Substitutions in a minibinder against NAD(P)H dehydrogenase (quinone)

Target, NAD(P)H dehydrogenase (quinone) from Eubacteriales: MKSLIVYYTWSGKTKGMAEIIARLTGADLLEIKPETPYATDYNKVVEQAKKEIREGYRPIIAPVHAELELYHVIYIGTPIWWGTMAPPLAAFLEEHDFGSKIIMPFSTHGGGGKGHSGHDIAKLCHGAQLMEMYTAYEGGGRTAEKEIFGWIQKNKLI

Starting binder, 79 residues: MSEEELFNRFVKVIREDSEFSGLVADALPSDYDDEKVEELLSYIQKNYPKELPEFKSKEELKEFLKKHVDELVKLMFNR

The two are predicted to dock like this:
């Protein structure tokens, strides 16, 4: 069964997790990019993300060429920003229909865990079966691949 | 308890309880909005009276959050 990994990443940590999932599953990778990239300065992005999330702002996303209809299982990945998903991922989720799909959410966090991000993703993925989120500190470290394999296997997708 | 011990306990709860983490993440961006801080305080008093006994008022909780804001931001925002 061919699956798709959709993710946003700012510094590469979430991308690293997406690549582990791709290696384990053979899934196709789709990186979501805002048309206007966030700054590289940490403090500027922390403050910009705070405002965007409070306001429910949806940045314009660079065009994607994936045909979501071809995939029954979609992995959705995000860094945790202020207890939720990053706005570029939210913008992508609002633009697409995830009905009848299995959603495998994953995230990377700075030490505060996943917050309410799983709930927030579920709200944007109407009609989908949202599975339990895998989350890990930073990129997940040495145990990430084993944990991710167990998470995917628990959901009978390997 | 010492300030350091209280903060370590606070962070431990953040790591173990995603609802708590979400409440903290809501309070900081709002510039410590009274409603958000009161919601967090009520959650602490109901669920963690033994682990986090030091927070008896929203003003004490606000002061604690402000004191540790730089480290809390790192927890709430993944690079």
């Amino acid at each position: 069964m061919k699956s798709l990994i959709v993710y946003y990443t700012w510094s590469g940590k979430t991308k690293g997790m997406a690549e582990i999932i791709a290696r384990l599953t053979g899934a196709d990778l789709l990186e979501i990019k805002p048309e206007t990239p966030y700054a590289t300065d940490y403090n500027k992005v922390v403050e910009q993300a705070k405002k965007e999330i409070r306001e429910g702002y949806r940045p314009i996303i660079a065009p994607v060429h994936a045909e979501l209809e071809l995939y029954h299982v979609i992995y959705i990945g995000t860094p945790i920003w202020w207890g939720t998903m990053a706005p570029p991922l939210a913008a992508f989720l609002e633009e697409h229909d995830f009905g009848s799909k299995i959603i495998m959410p994953f995230s990377t966090h700075g030490g505060g865990g996943k917050g309410h991000s799983g709930h927030d993703i579920a709200k944007l993925c109407h009609g989908a079966q949202l599975m339990e989120m895998y989350t890990a500190y930073e990129g997940g470290g040495r145990t990430a691949e084993k944990e991710i394999f167990g998470w995917i296997q628990k959901n009978k997708l390997i | 308890m010492s300030e350091e011990e209280l903060f370590n306990r606070f962070v431990k709860v953040i790591r173990e309880d995603s609802e708590f983490s979400g409440l903290v993440a809501d309070a900081l961006p709002s510039d410590y909005d009274d409603e958000k801080v009161e919601e967090l305080l009520s959650y602490i008093q109901k669920n963690y009276p033994k682990e986090l006994p030091e927070f008896k008022s929203k003003e004490e909780l606000k002061e604690f959050l402000k004191k540790h804001v730089d480290e809390l931001v790192k927890l709430m925002f993944n690079r």

The target site combines an aromatic patch (Trp10, Tyr42, Trp81, Trp82), a helix carrying Val46, Lys50 and Arg54, and a glycine-rich loop from Gly110 to His116. The binder meets it mainly with helix 2, the end of helix 4 and its C-terminal tail. All structures and binding effects here are computed, not measured.

Trial 1 is Ile14→Met in helix 1, where isoleucine rests against target Gly112. Predicted binding is about the same. Methionine only grazes that glycine, and Ile14 stays.

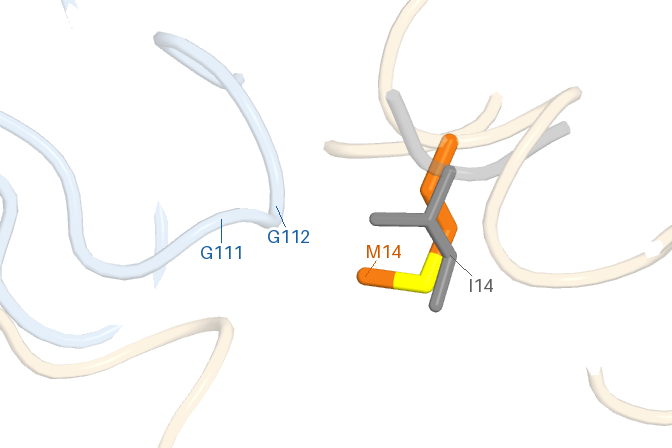
Ile14→Met near target Gly111 and Gly112, with the old side chain gray, the new one orange and target residues blue. The close-ups each come from a single predicted structure, whose polar contacts are dashed; the text counts only contacts that most of the models share.

Trial 2 is Val73→Leu in helix 4, where valine touches target Val46 and Trp82. Modelled affinity is essentially neither gained nor lost. Leucine keeps only the Trp82 contact, while the backbone of binder Asp26 gains a hydrogen bond to target Arg54, perhaps compensating. Val73 stays.

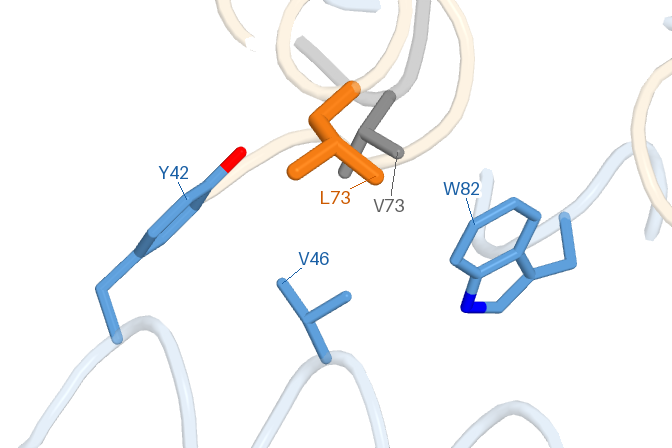
Val73→Leu with target Tyr42, Val46 and Trp82.

Trial 3 is Ala25→Leu + Ser30→Glu in helix 2. Alanine lies against target Trp82, and serine brushes Arg54. The pair leaves the predicted grip about unchanged and is dropped. Leu25 keeps Trp82 and adds a backbone hydrogen bond to target Lys50, but Glu30 meets the like charge of target Glu47, so the effects may cancel.

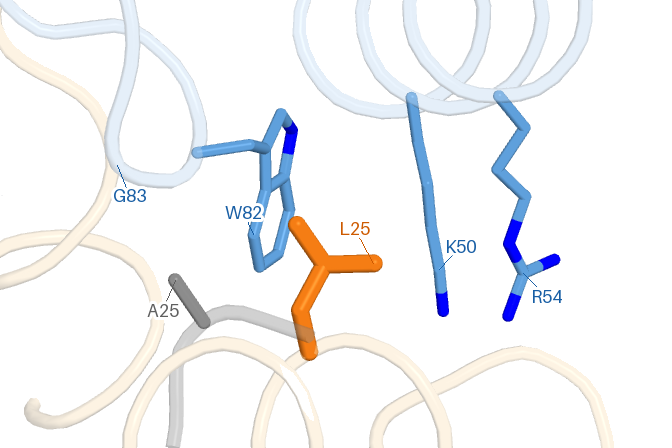
Ala25→Leu with target Lys50, Arg54 and Trp82.

Trial 4 is Ser21→Ala in helix 2, removing a hydroxyl that hydrogen-bonds to the backbone of target Gly112. Computed binding is much the same. Alanine sits at the edge of contact with target Gly112 and Gly115, suggesting the bond contributes little. Ser21 stays.

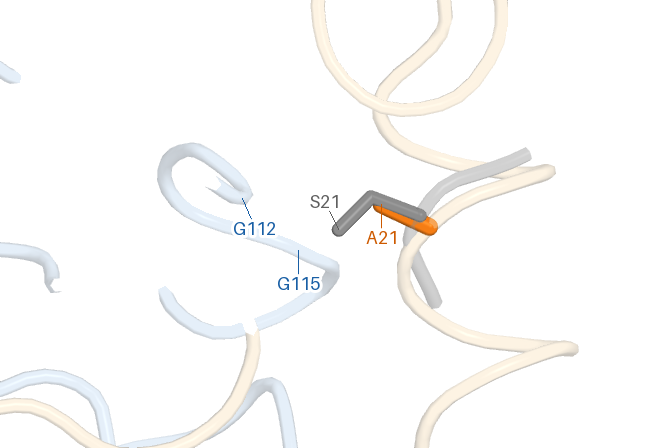
Ser21→Ala beside target Gly112 and Gly115.

Trial 5 is Asn78→Asp in the tail. Asparagine nestles against target Pro79, Thr108 and His109, hydrogen-bonding to the latter two, while its backbone bonds to Ile80 and Trp81. Predicted affinity is gained, and Asp78 is carried forward. Aspartate keeps all of this except the His109 bond, and binder Arg79 loses a backbone bond to target Ser11. The contacts do not explain the gain, though nearby target Lys13 may favor a negative charge.

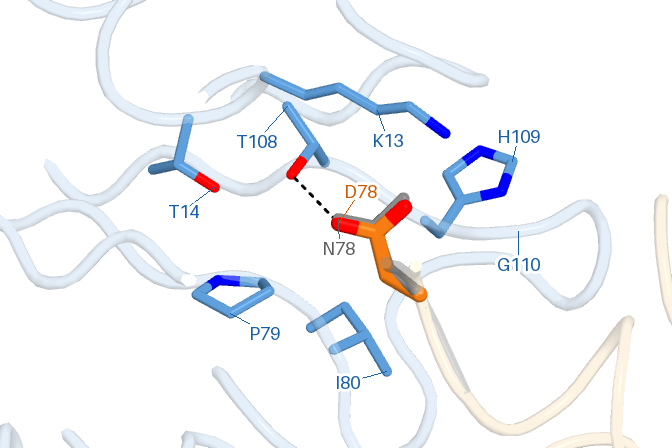
Asn78→Asp among target Lys13, Pro79, Thr108 and His109.

Trial 6 is Met76→Gln in helix 4, where methionine leans on target Trp82 and shares a backbone hydrogen bond with it. Grafting this onto the best design so far loosens its modelled grip. Glutamine keeps the bond but loses the packing, probably because a polar amide suits the indole ring less well than a thioether does.

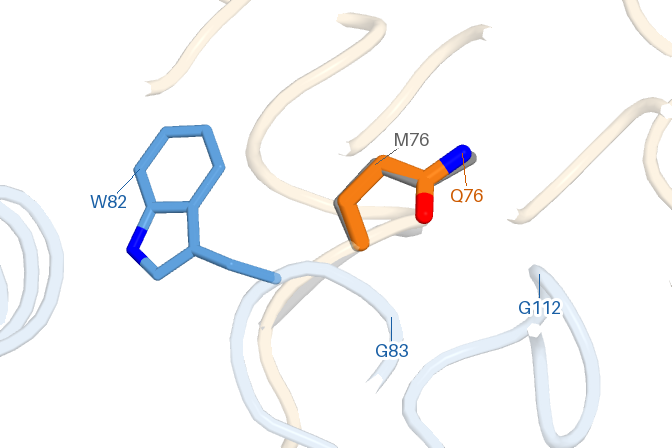
Met76→Gln with target Trp82, Gly83 and Gly112.

Trial 7 is Ser18→Asn + Arg79→Val. Serine in helix 2 touches target Lys114, and the terminal arginine lies against target Trp10 and Tyr42. Binding is predicted to be weaker. Both new residues keep those partners, but binder Phe77 loses contact with Tyr42. Valine may support the tail less well, although neither substitution is tested alone.

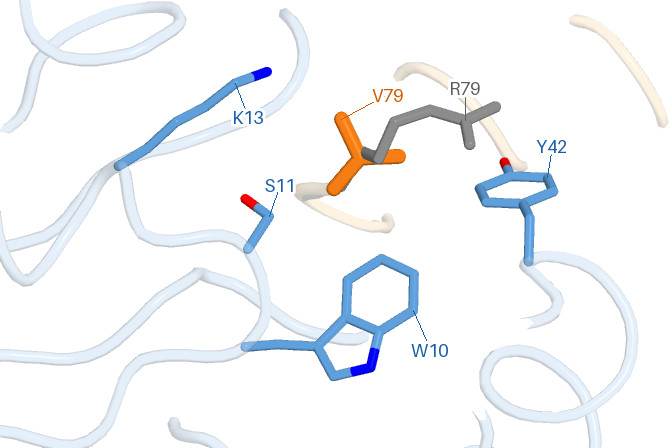
Arg79→Val with target Trp10, Ser11 and Tyr42.

Trial 8 is Phe77→Ile in the tail, where the ring sits among target Tyr42, Val45, Val46, Ala49, Trp81 and Trp82. Much of the predicted affinity is lost. Isoleucine gains a backbone hydrogen bond to Tyr42 but no longer reaches Val45 or Ala49. It likely underfills this hydrophobic pocket.

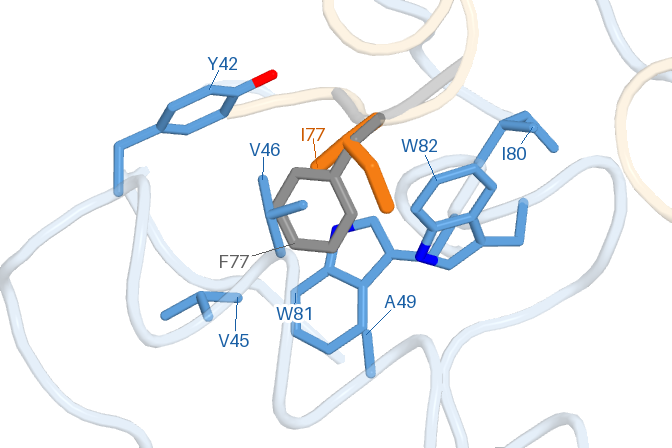
Phe77→Ile among target Tyr42, Val45, Val46, Ala49, Trp81 and Trp82.

Trial 9 is Lys74→Leu + Asp78→Thr. Lysine in helix 4 skims target Tyr42 and Gly110, while aspartate hydrogen-bonds to target Thr108. The pair improves the computed grip, and both are kept. Leu74 settles against Tyr42, and Thr78 gives up Thr108 for packing against target Ile80. Binder contacts with the glycine-rich loop also rearrange. Better nonpolar fit is plausible, but this trial cannot divide the credit.

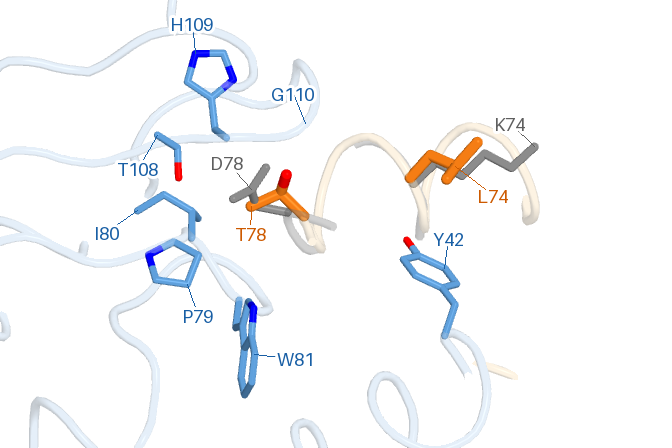
Lys74→Leu + Asp78→Thr with target Tyr42, Pro79, Ile80 and Thr108.

Trial 10 is Thr78→Asp, with Leu74 in place. Threonine touches target Pro79, Ile80 and His109. Modelled binding is weaker, even though aspartate regains the Thr108 bond and forms a salt bridge with target Lys13. Threonine therefore helps in its own right and stays. Perhaps stripping water from a carboxylate offsets much of what its charge earns here.

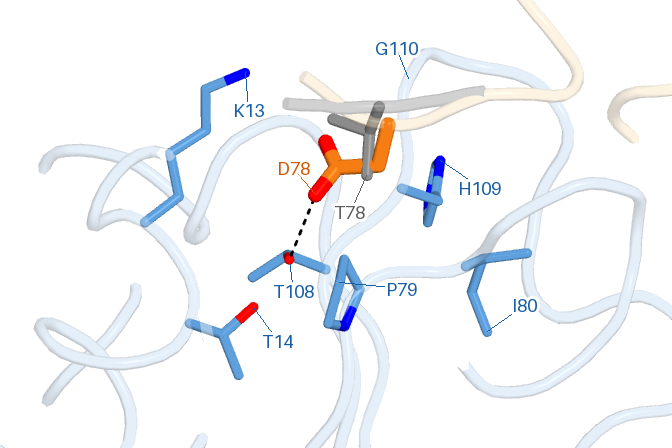
Thr78→Asp among target Lys13, Pro79, Thr108 and His109.

Trial 11 is Leu74→Tyr + Phe77→Trp. Leucine rests on target Tyr42, and phenylalanine occupies the hydrophobic pocket. Predicted affinity falls sharply. Tyr74 makes only glancing contacts, while Trp77 keeps most pocket partners, loses target Trp10 and gains a backbone bond to target Gly110. The larger rings may shift the tail's seating, but neither can be blamed alone.

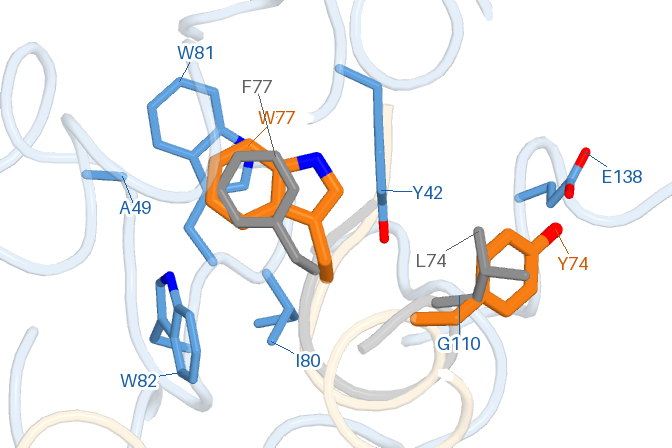
Leu74→Tyr + Phe77→Trp with target Tyr42, Trp81, Trp82 and Gly110.

Trial 12 is Pro29→Val in helix 2, where proline contacts target Lys50 and Trp82. The modelled grip improves, and Val29 joins the best design so far. Valine keeps both partners, reaches target Ile53 and makes a backbone hydrogen bond to Arg54. Binder Ser21 and Asp26 regain bonds to the glycine-rich loop as binder Arg15 lets go. Either added packing or a less constrained backbone could be responsible.

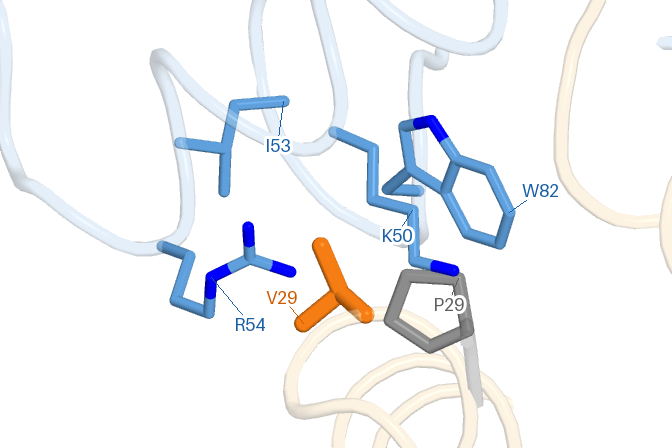
Pro29→Val with target Lys50, Ile53, Arg54 and Trp82, the old binder laid onto the new pose.

Trial 13 is Val29→Ser, replacing the side chain that touches target Lys50, Ile53 and Trp82. Expected binding is about the same. Serine retains only Trp82 and the backbone bond to Arg54, suggesting that the earlier gain owes more to removing proline than to valine's bulk. Val29 stays.

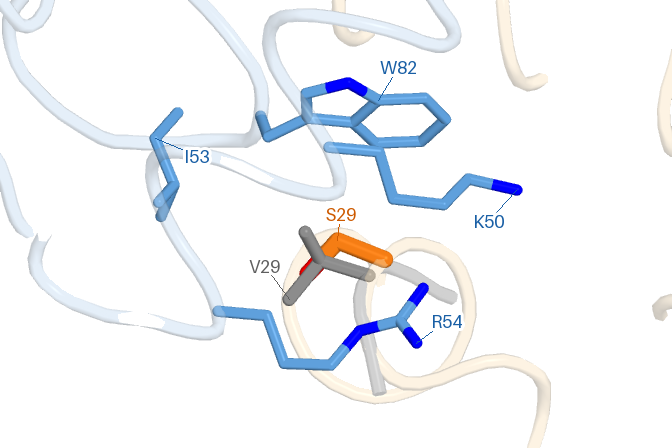
Val29→Ser with target Lys50, Ile53, Arg54 and Trp82.

Trial 14 is Ile14→His, at the helix 1 contact with target Gly112. Computed affinity drops. Histidine keeps the contact and hydrogen-bonds to that glycine's backbone, while binder Ser21 loses its own bond there. The polar ring may cost more to desolvate while merely trading one bond for another.

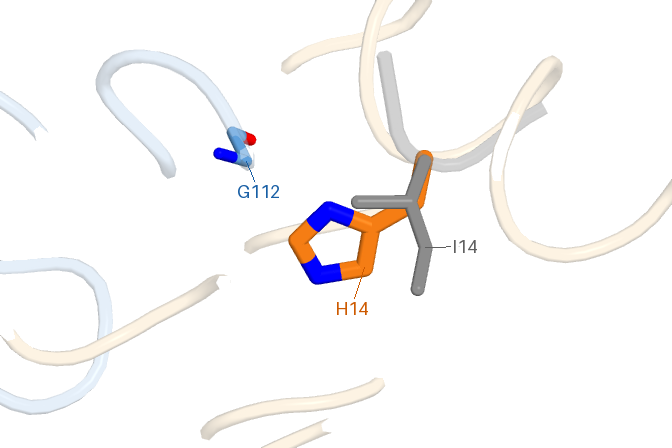
Ile14→His beside target Gly112.

Trial 15 is Leu75→Phe in helix 4, where leucine covers target Gly111 and bonds backbone to backbone with Gly112. The predicted grip is essentially unchanged. Phenylalanine preserves both interactions, which seem to need no extra bulk, and Leu75 stays.

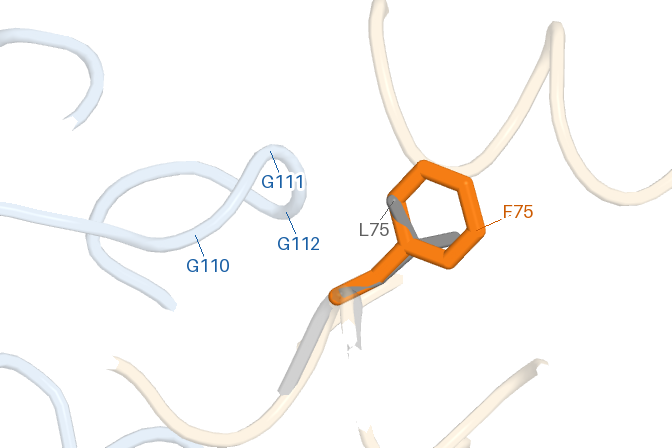
Leu75→Phe along target Gly110, Gly111 and Gly112.

Trial 16 is Leu75→Tyr + Thr78→Ile. Leucine lies on target Gly111, and threonine against target Pro79 and His109. Modelled binding is about the same, so neither is kept. Tyr75 repeats leucine's contacts. Ile78 also reaches target Lys13, Thr108, Gly110 and Glu138 but loses the backbone bond to Trp81, possibly cancelling the wider packing.

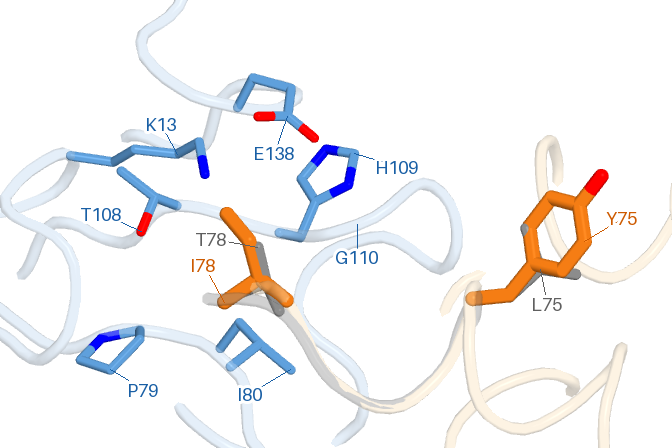
Leu75→Tyr + Thr78→Ile with target Lys13, Pro79, His109 and Glu138.

Trial 17 is Gly22→Gln in helix 2, where glycine scarcely reaches target Gly115 and His116. Predicted affinity is reduced. Glutamine hydrogen-bonds to the backbones of target Trp82 and His116, but binder Asp26 loses its bond to His116 and binder Val73 loses contact with Trp82. The added side chain may crowd the interface.

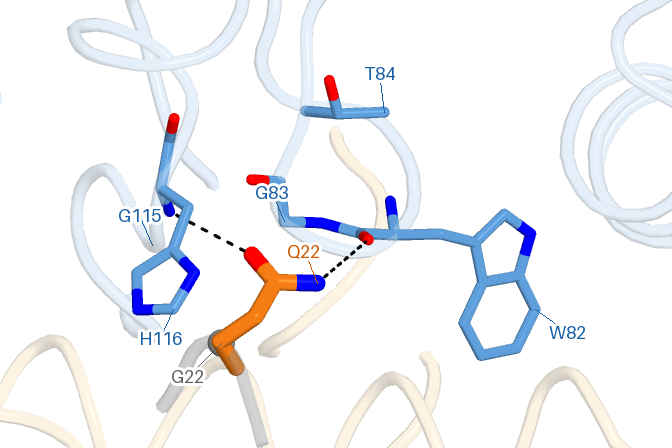
Gly22→Gln with target Trp82, Gly83, Gly115 and His116.

The best design overall comes from trial 12 and differs from the start by Pro29→Val + Lys74→Leu + Asn78→Thr. It is predicted to bind far better than the start, with a confidently modelled interface.

Final binder: MSEEELFNRFVKVIREDSEFSGLVADALVSDYDDEKVEELLSYIQKNYPKELPEFKSKEELKEFLKKHVDELVLLMFTR

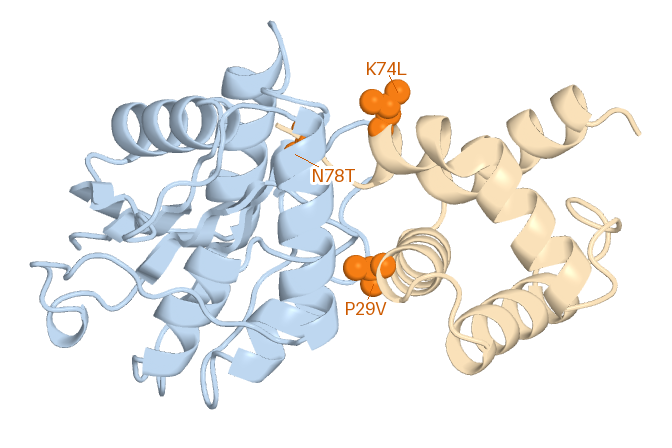
The final complex, with the target pale blue, the binder pale orange and side chains that differ from the start as orange spheres.

The predictions favor a binder whose residues 75 to 79 hydrogen-bond through their backbone to the target's loops, anchored by Phe77 in the hydrophobic pocket. They favor nonpolar Met76 against target Trp82, and threonine over aspartate, and aspartate over asparagine, at binder position 78. Leu74 on target Tyr42 and Arg79 across target Trp10 and Tyr42 belong to the preferred arrangement, though their evidence comes from paired substitutions. In helix 2, position 29 does well with valine or serine in place of proline. Binder positions 21, 73 and 75 tolerate the replacements tried.

Above all, the predictions disfavor isoleucine at 77 and the combination of Tyr74 with Trp77. They also disfavor glutamine at 22 or 76, histidine at 14, and Asn18 paired with Val79. At this site, an extra hydrogen bond or salt bridge is not by itself a sign of stronger predicted binding.